Engineer: What is the target, and what are the starting sequences?

Analyst: It is a cyclic AMP receptor-like protein from Syntrophus, possibly just one domain of it. The binder is a 123-residue nanobody.

Engineer: Target sequence: MLNVNRSEGMIPAVSSLEERAELLERSQWMPELSWRQVENLARYLQGARTVRGGTMIHEGSREAFMCILAEGRVHIIKEDVEGREKLLSVITRGQTFGEMSLFDGEPRSASVKAAEDTTVLVLTRANLHRLMEEAPILGAKILYKLGRLMSQRLRMTSGKLVDHL

Starting nanobody: QVQLQESGGGLVQAGGSLRLSCTTSGLTSSLRTVSWFRQAPGEEREFVGAIYLAAGATDYADSVKGRFTISRDNAKNTFYLQMNSLKTEDTAVYYCAARGRRGGNIPENYDYWGQGTQVTVSS

Where do they meet?

Analyst: On a mostly helical patch of the target, with acidic E19, E22 and E25, basic R26 and R93, and hydrophobic W35 and V38. Numbering is sequential along each chain and follows no antibody scheme. All structures and binding changes here are computed predictions, unconfirmed by measurement. Each mutant is compared with the working design, the best so far.

Engineer: What happens with A57V in the nanobody's CDR2 and R102D in its CDR3?

Analyst: The pair is predicted to impair binding. A57 only grazes target E22 and R26, but R102 forms a salt bridge with E25, hydrogen-bonds to the L33 backbone and packs against E25, S34, W35 and V38. The mutant has no reliable pose. Aspartate near E25 could be repelled, though neither mutation is isolated.

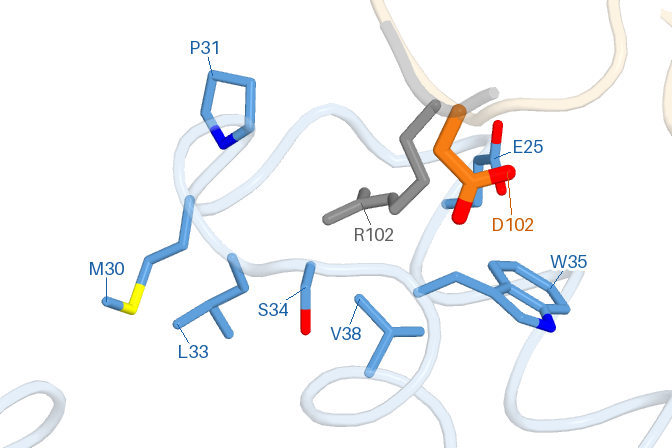
R102D laid onto the earlier pose near target E25, W35 and V38, with the old side chain gray, the new one orange and target residues blue. In every panel, a dashed line is a polar contact in that particular model; the text counts only contacts that most of the models share.

Engineer: What about N105H in CDR3?

Analyst: Predicted binding is reduced. N105 has no steady contact with the target, and the histidine mutant cannot be placed with confidence. The contacts don't explain this result.

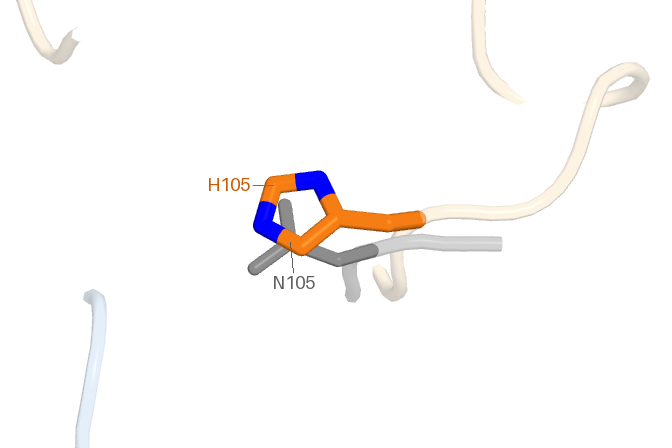
N105H, with no target residue close enough to be drawn.

Engineer: And A55R in CDR2?

Analyst: It is expected to reduce affinity. A55 rests against target E19 and hydrogen-bonds to E22 through its backbone. Arginine might seem suited to those acids, but the mutant's pose is uncertain. Perhaps a long side chain fits poorly where the loop runs so close to the helix.

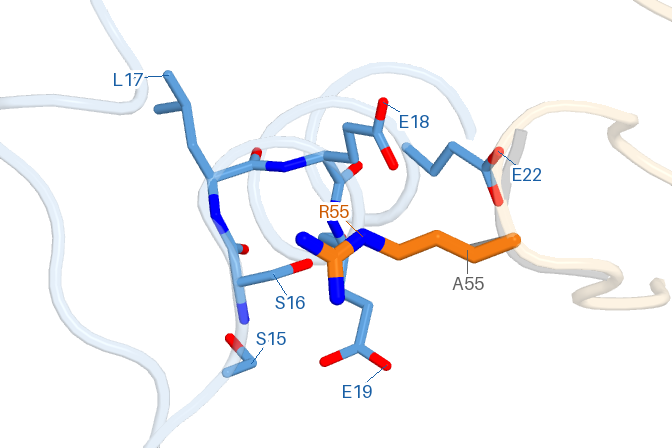
A55R laid onto the earlier pose, near target E18, E19 and E22.

Engineer: Suppose we combine L53Q in CDR2 with R99K and R102Q in CDR3.

Analyst: That is predicted to destabilize the complex. L53 hardly reaches target E22, while both arginines form salt bridges with E25. Lysine keeps its charge with a shorter reach, and glutamine is neutral. Weaker pairing with E25 is a plausible cause, but no dependable pose emerges to show it.

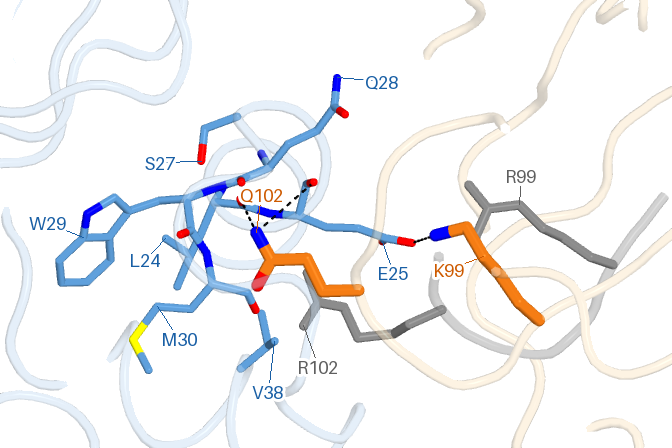
R102Q and R99K, near target E25, Q28 and V38.

Engineer: How does R32Y in CDR1 fare with A55G and T58L in CDR2?

Analyst: The predicted effect is negative. R32 lies against target W35, A55 contacts E19 and E22, and T58 just brushes R26. The mutant gives up a positive charge and the methyl group facing E19. Its placement is unresolved, and the three mutations can't be separated.

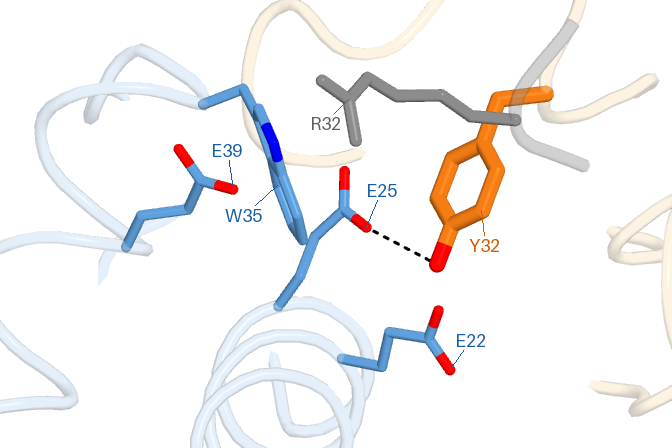
R32Y, near target E22, E25, W35 and E39.

Engineer: What does Y52R do in CDR2?

Analyst: It is predicted to impair binding. The Y52 ring packs against target E22, E25 and R26. Arginine could pair with the glutamates, but it also brings a positive charge toward R26 and removes the ring. No convincing pose results.

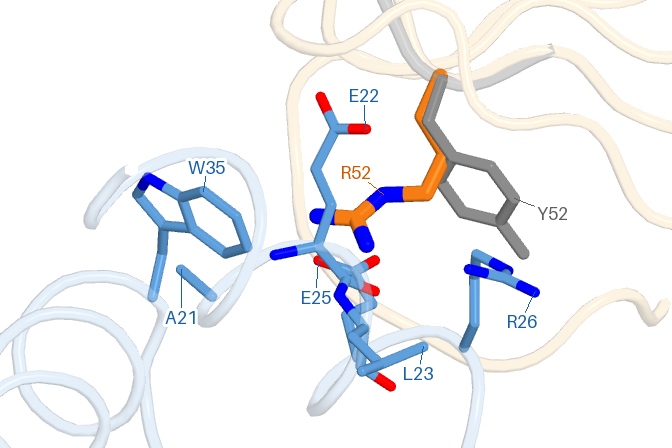
Y52R laid onto the earlier pose, near target E22, E25 and R26.

Engineer: Take R32E, Y52N and R102I together.

Analyst: They are expected to reduce affinity. They replace the residue on target W35, the ring across E22, E25 and R26, and one of E25's salt-bridge partners. With no trustworthy pose, I can only infer that a more negative binder suits this acidic patch poorly.

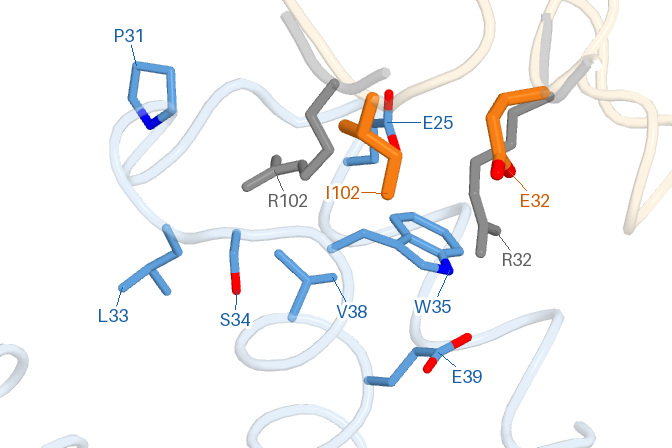
R102I and R32E laid onto the earlier pose, near target E25, W35, V38 and E39.

Engineer: What about Y52Q alone?

Analyst: Predicted binding is reduced, and the pose is uncertain. Glutamine is polar and uncharged, but lacks the broad face that tyrosine lays against target E22, E25 and R26. Avoiding a positive charge here apparently isn't enough.

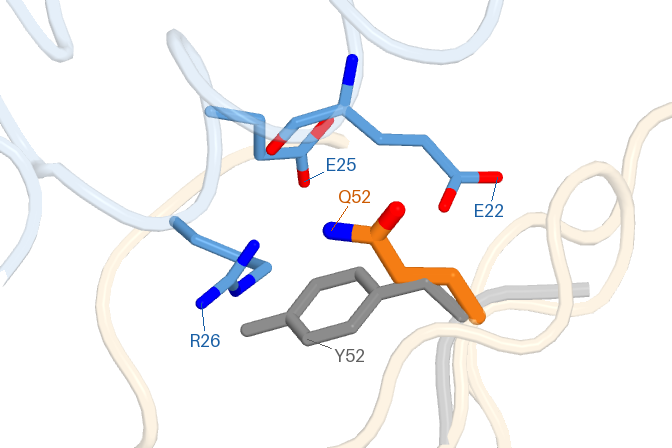
Y52Q laid onto the earlier pose, near target E22, E25 and R26.

Engineer: And Y52W?

Analyst: It is predicted to destabilize the complex. Tryptophan remains aromatic, but is larger and lacks the hydroxyl, and the mutant finds no clear placement. Together with arginine and glutamine, this suggests the surface formed by target E22, E25 and R26 prefers tyrosine's particular shape and polarity. The working design is still the starting sequence.

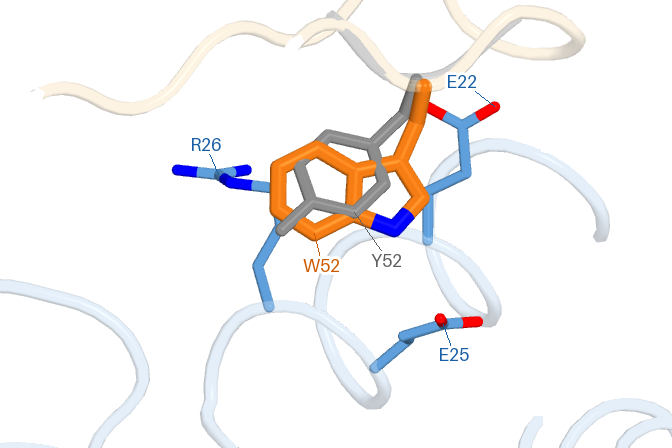
Y52W laid onto the earlier pose, near target E22, E25 and R26.

Engineer: What comes of A55V, A57I and R102Y?

Analyst: This mutant is predicted to improve binding greatly, and becomes the working design. V55 keeps alanine's contact with target E19 and its backbone bond to E22, and adds L23. I57 packs against R26, which alanine scarcely reached. Y102 gives up the E25 salt bridge and the contacts with L33 and S34, but spreads across A21, E22, E25, W35, V38 and E39.

Elsewhere, binder R32 leaves W35 and forms a salt bridge with E18, A54 gains contact with E19, and Y52 loses its packing on E22. Broader nonpolar contact probably helps, since even glutamate and arginine offer hydrocarbon stems to pack against. No single mutation can take the credit.

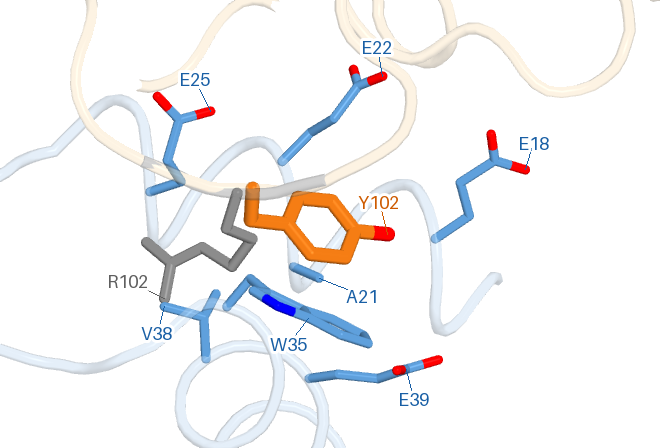
R102Y, with the old binder laid onto the new pose, near target A21, E22, E25, W35, V38 and E39.

Engineer: From there, what about R101L and Y102R in CDR3?

Analyst: The pair is expected to enhance affinity, so both are carried forward. R101 packed only against target W35, whereas L101 contacts A21, E22, E25 and W35. The restored R102 merely skims E25, without its original salt bridge, and Y52 regains E22. Leucine seems to take over much of the surface Y102 covered. That suggests covering the patch matters more than which position does it, though the two mutations aren't tested apart.

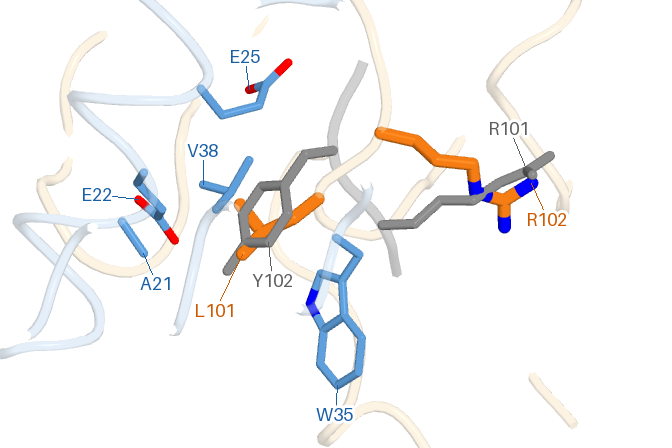
Y102R and R101L, with the old binder laid onto the new pose, near target A21, E22, E25, W35 and V38.

Engineer: How do Y52R and V55R compare with that design?

Analyst: Predicted binding is sharply reduced. Y52 packs against target E22 and R26, and V55 against E19 and L23. Two flexible, charged side chains replace that packing, and no reliable pose remains. Each arginine was also unfavorable alone in the starting design.

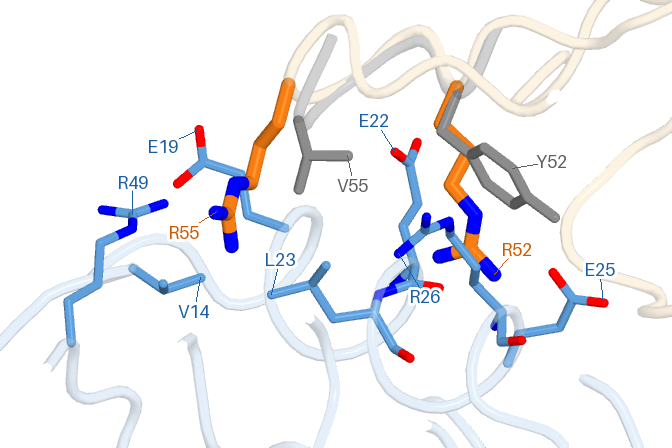
Y52R and V55R laid onto the earlier pose, near target E19, E22, L23 and R26.

Engineer: Consider Y52L and I57L, with G103Y in CDR3.

Analyst: The predicted effect is strongly negative. Y52 and I57 both lean on target R26, while G103 sits at the fringe of E25 and Q28. The leucines reshape the surface facing R26, and tyrosine adds bulk where glycine allowed flexibility. Either could matter, but the mutant's arrangement is undetermined.

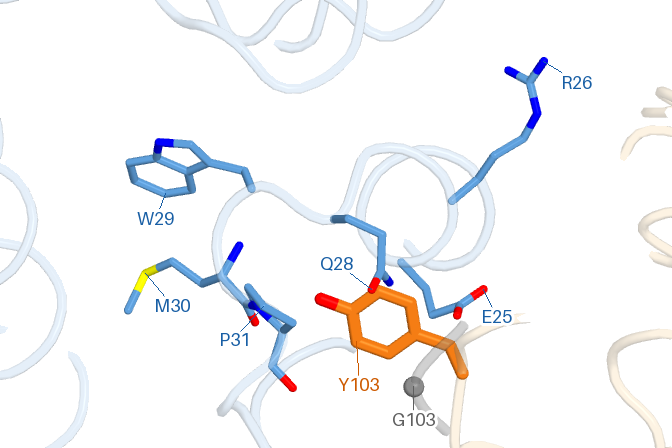
G103Y laid onto the earlier pose, near target E25, R26 and Q28.

Engineer: What about Y52L, V55I and I57V?

Analyst: They are predicted to destabilize the complex severely, leaving no credible pose. The side chain against target E19 and L23 grows by a carbon, the one against R26 loses a carbon, and the ring on E22 and R26 disappears. All three replacements are hydrophobic, so that property alone seems insufficient.

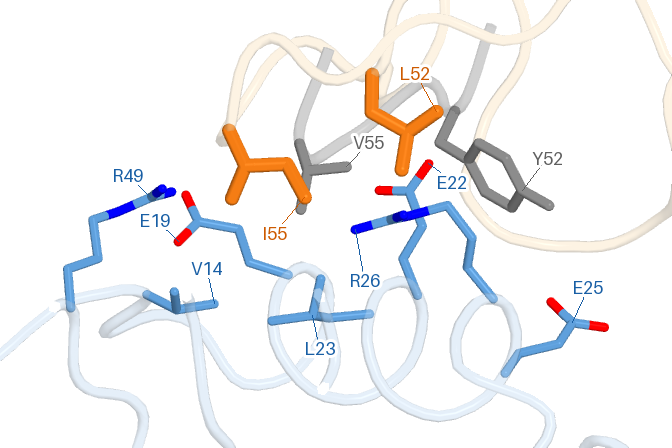
V55I and Y52L, near target E19, E22, L23 and R26.

Engineer: And Y52K with A54N in CDR2?

Analyst: That mutant is expected to reduce affinity greatly. A54 nestles against target E18, E19 and E22, with a backbone hydrogen bond to E22. Asparagine may crowd that spot, while lysine removes the ring and brings a positive charge near R26. Without a firm pose, neither explanation is established.

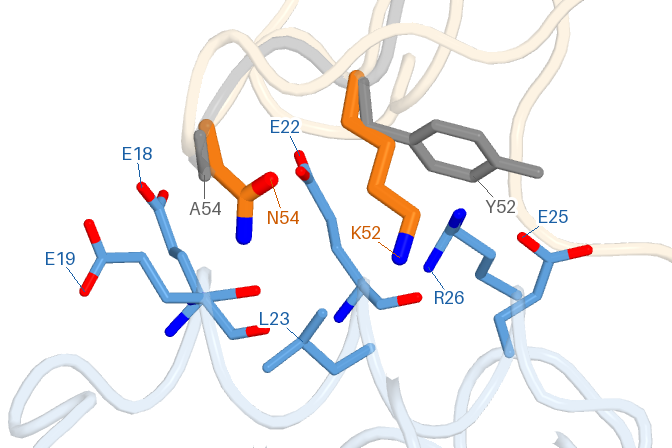
Y52K and A54N laid onto the earlier pose, near target E18, E19, E22 and R26.

Engineer: What is the effect of Y52H and L53V, plus G104R in CDR3?

Analyst: They are predicted to impair binding substantially, and the pose becomes uncertain. Histidine offers a smaller ring to target E22 and R26. L53 bonds to E22 through its backbone, and G104 only approaches E25 and Q28. Losing tyrosine fits the earlier pattern, so this says little about the other two mutations.

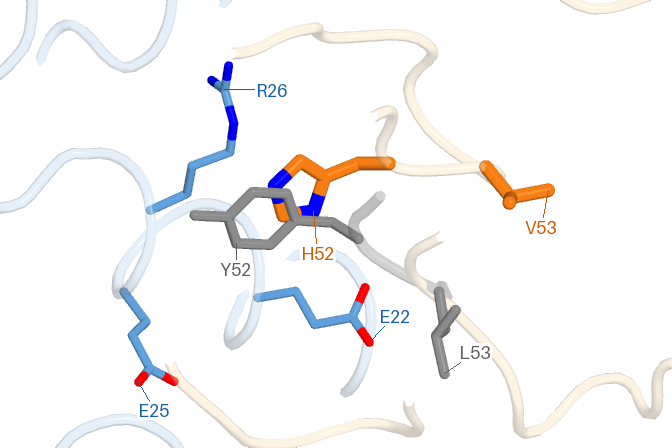
Y52H and L53V, near target E22, E25 and R26.

Engineer: What does L53I do by itself?

Analyst: Predicted binding is improved, and isoleucine joins the working design. Both residues make the same backbone hydrogen bond to target E22, and neighboring A54 loses its packing against E22. The contacts don't explain the gain. Branching nearer the backbone might steady the loop, but that is conjecture, since the mutant containing similarly branched V53 fared poorly.

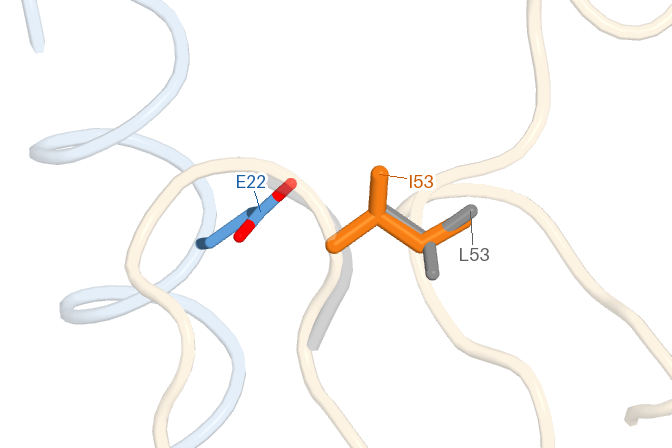
L53I beside target E22.

Engineer: How about R32I, R99T and G104M?

Analyst: The predicted effect is negative, and large. R32 now packs against target E22, R99 forms a salt bridge with E25, and G104 is marginal to E25 and Q28. The mutant has no dependable pose. Removing two positive charges near these glutamates is a likely reason, although replacing glycine could also disturb the loop.

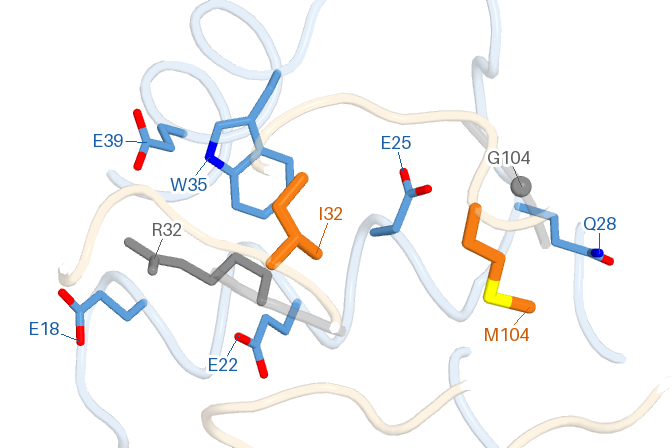
R32I and G104M, near target E18, E22, E25 and Q28.

Engineer: Which design is best overall?

Analyst: The one carrying L53I, A55V, A57I and R101L, with position 102 back at its original arginine. Its modelled interface is confident, and it is predicted to bind far better than the start.

Its sequence: QVQLQESGGGLVQAGGSLRLSCTTSGLTSSLRTVSWFRQAPGEEREFVGAIYIAVGITDYADSVKGRFTISRDNAKNTFYLQMNSLKTEDTAVYYCAARGLRGGNIPENYDYWGQGTQVTVSS

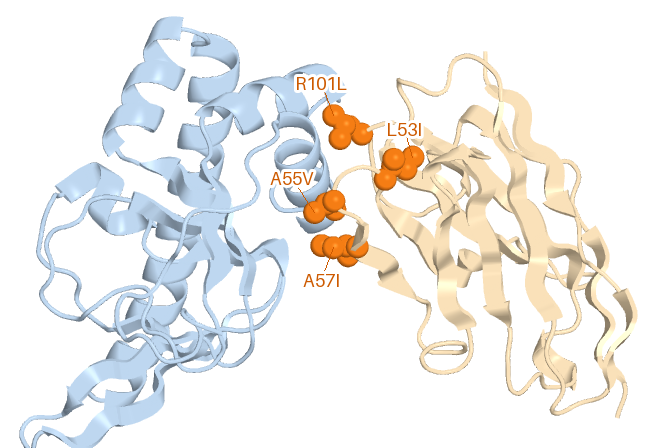
The whole final complex, with the target pale blue, the binder pale orange and side chains that differ from the start as orange spheres.

Engineer: So what does this target want from a binder?

Analyst: The predictions favor close packing along its acidic helix, supported by a few salt bridges. CDR2 carries much of the interface, with backbone hydrogen bonds from I53, A54 and V55 to target E22. It suits a small side chain at 54 against E18 and E19, a compact hydrophobic one at 55 against E19 and L23, and isoleucine at 57 against R26. Tyrosine is preferred at 52, where every mutant replacing it is predicted to bind worse.

In CDR3, leucine at 101 covers the target surface around A21 and W35. Binder R99 pairs with E25, R32 rests on E22, and D59 pairs with R26 and R93, although D59 is never varied.

The predictions argue against replacing Y52, putting arginine at 52 or 55 just because glutamates are nearby, and stripping away the arginines at 32 and 99. Bulky replacements for G103 and G104 also look risky, but these warnings about the glycines and about R32 and R99 rest only on combined mutations.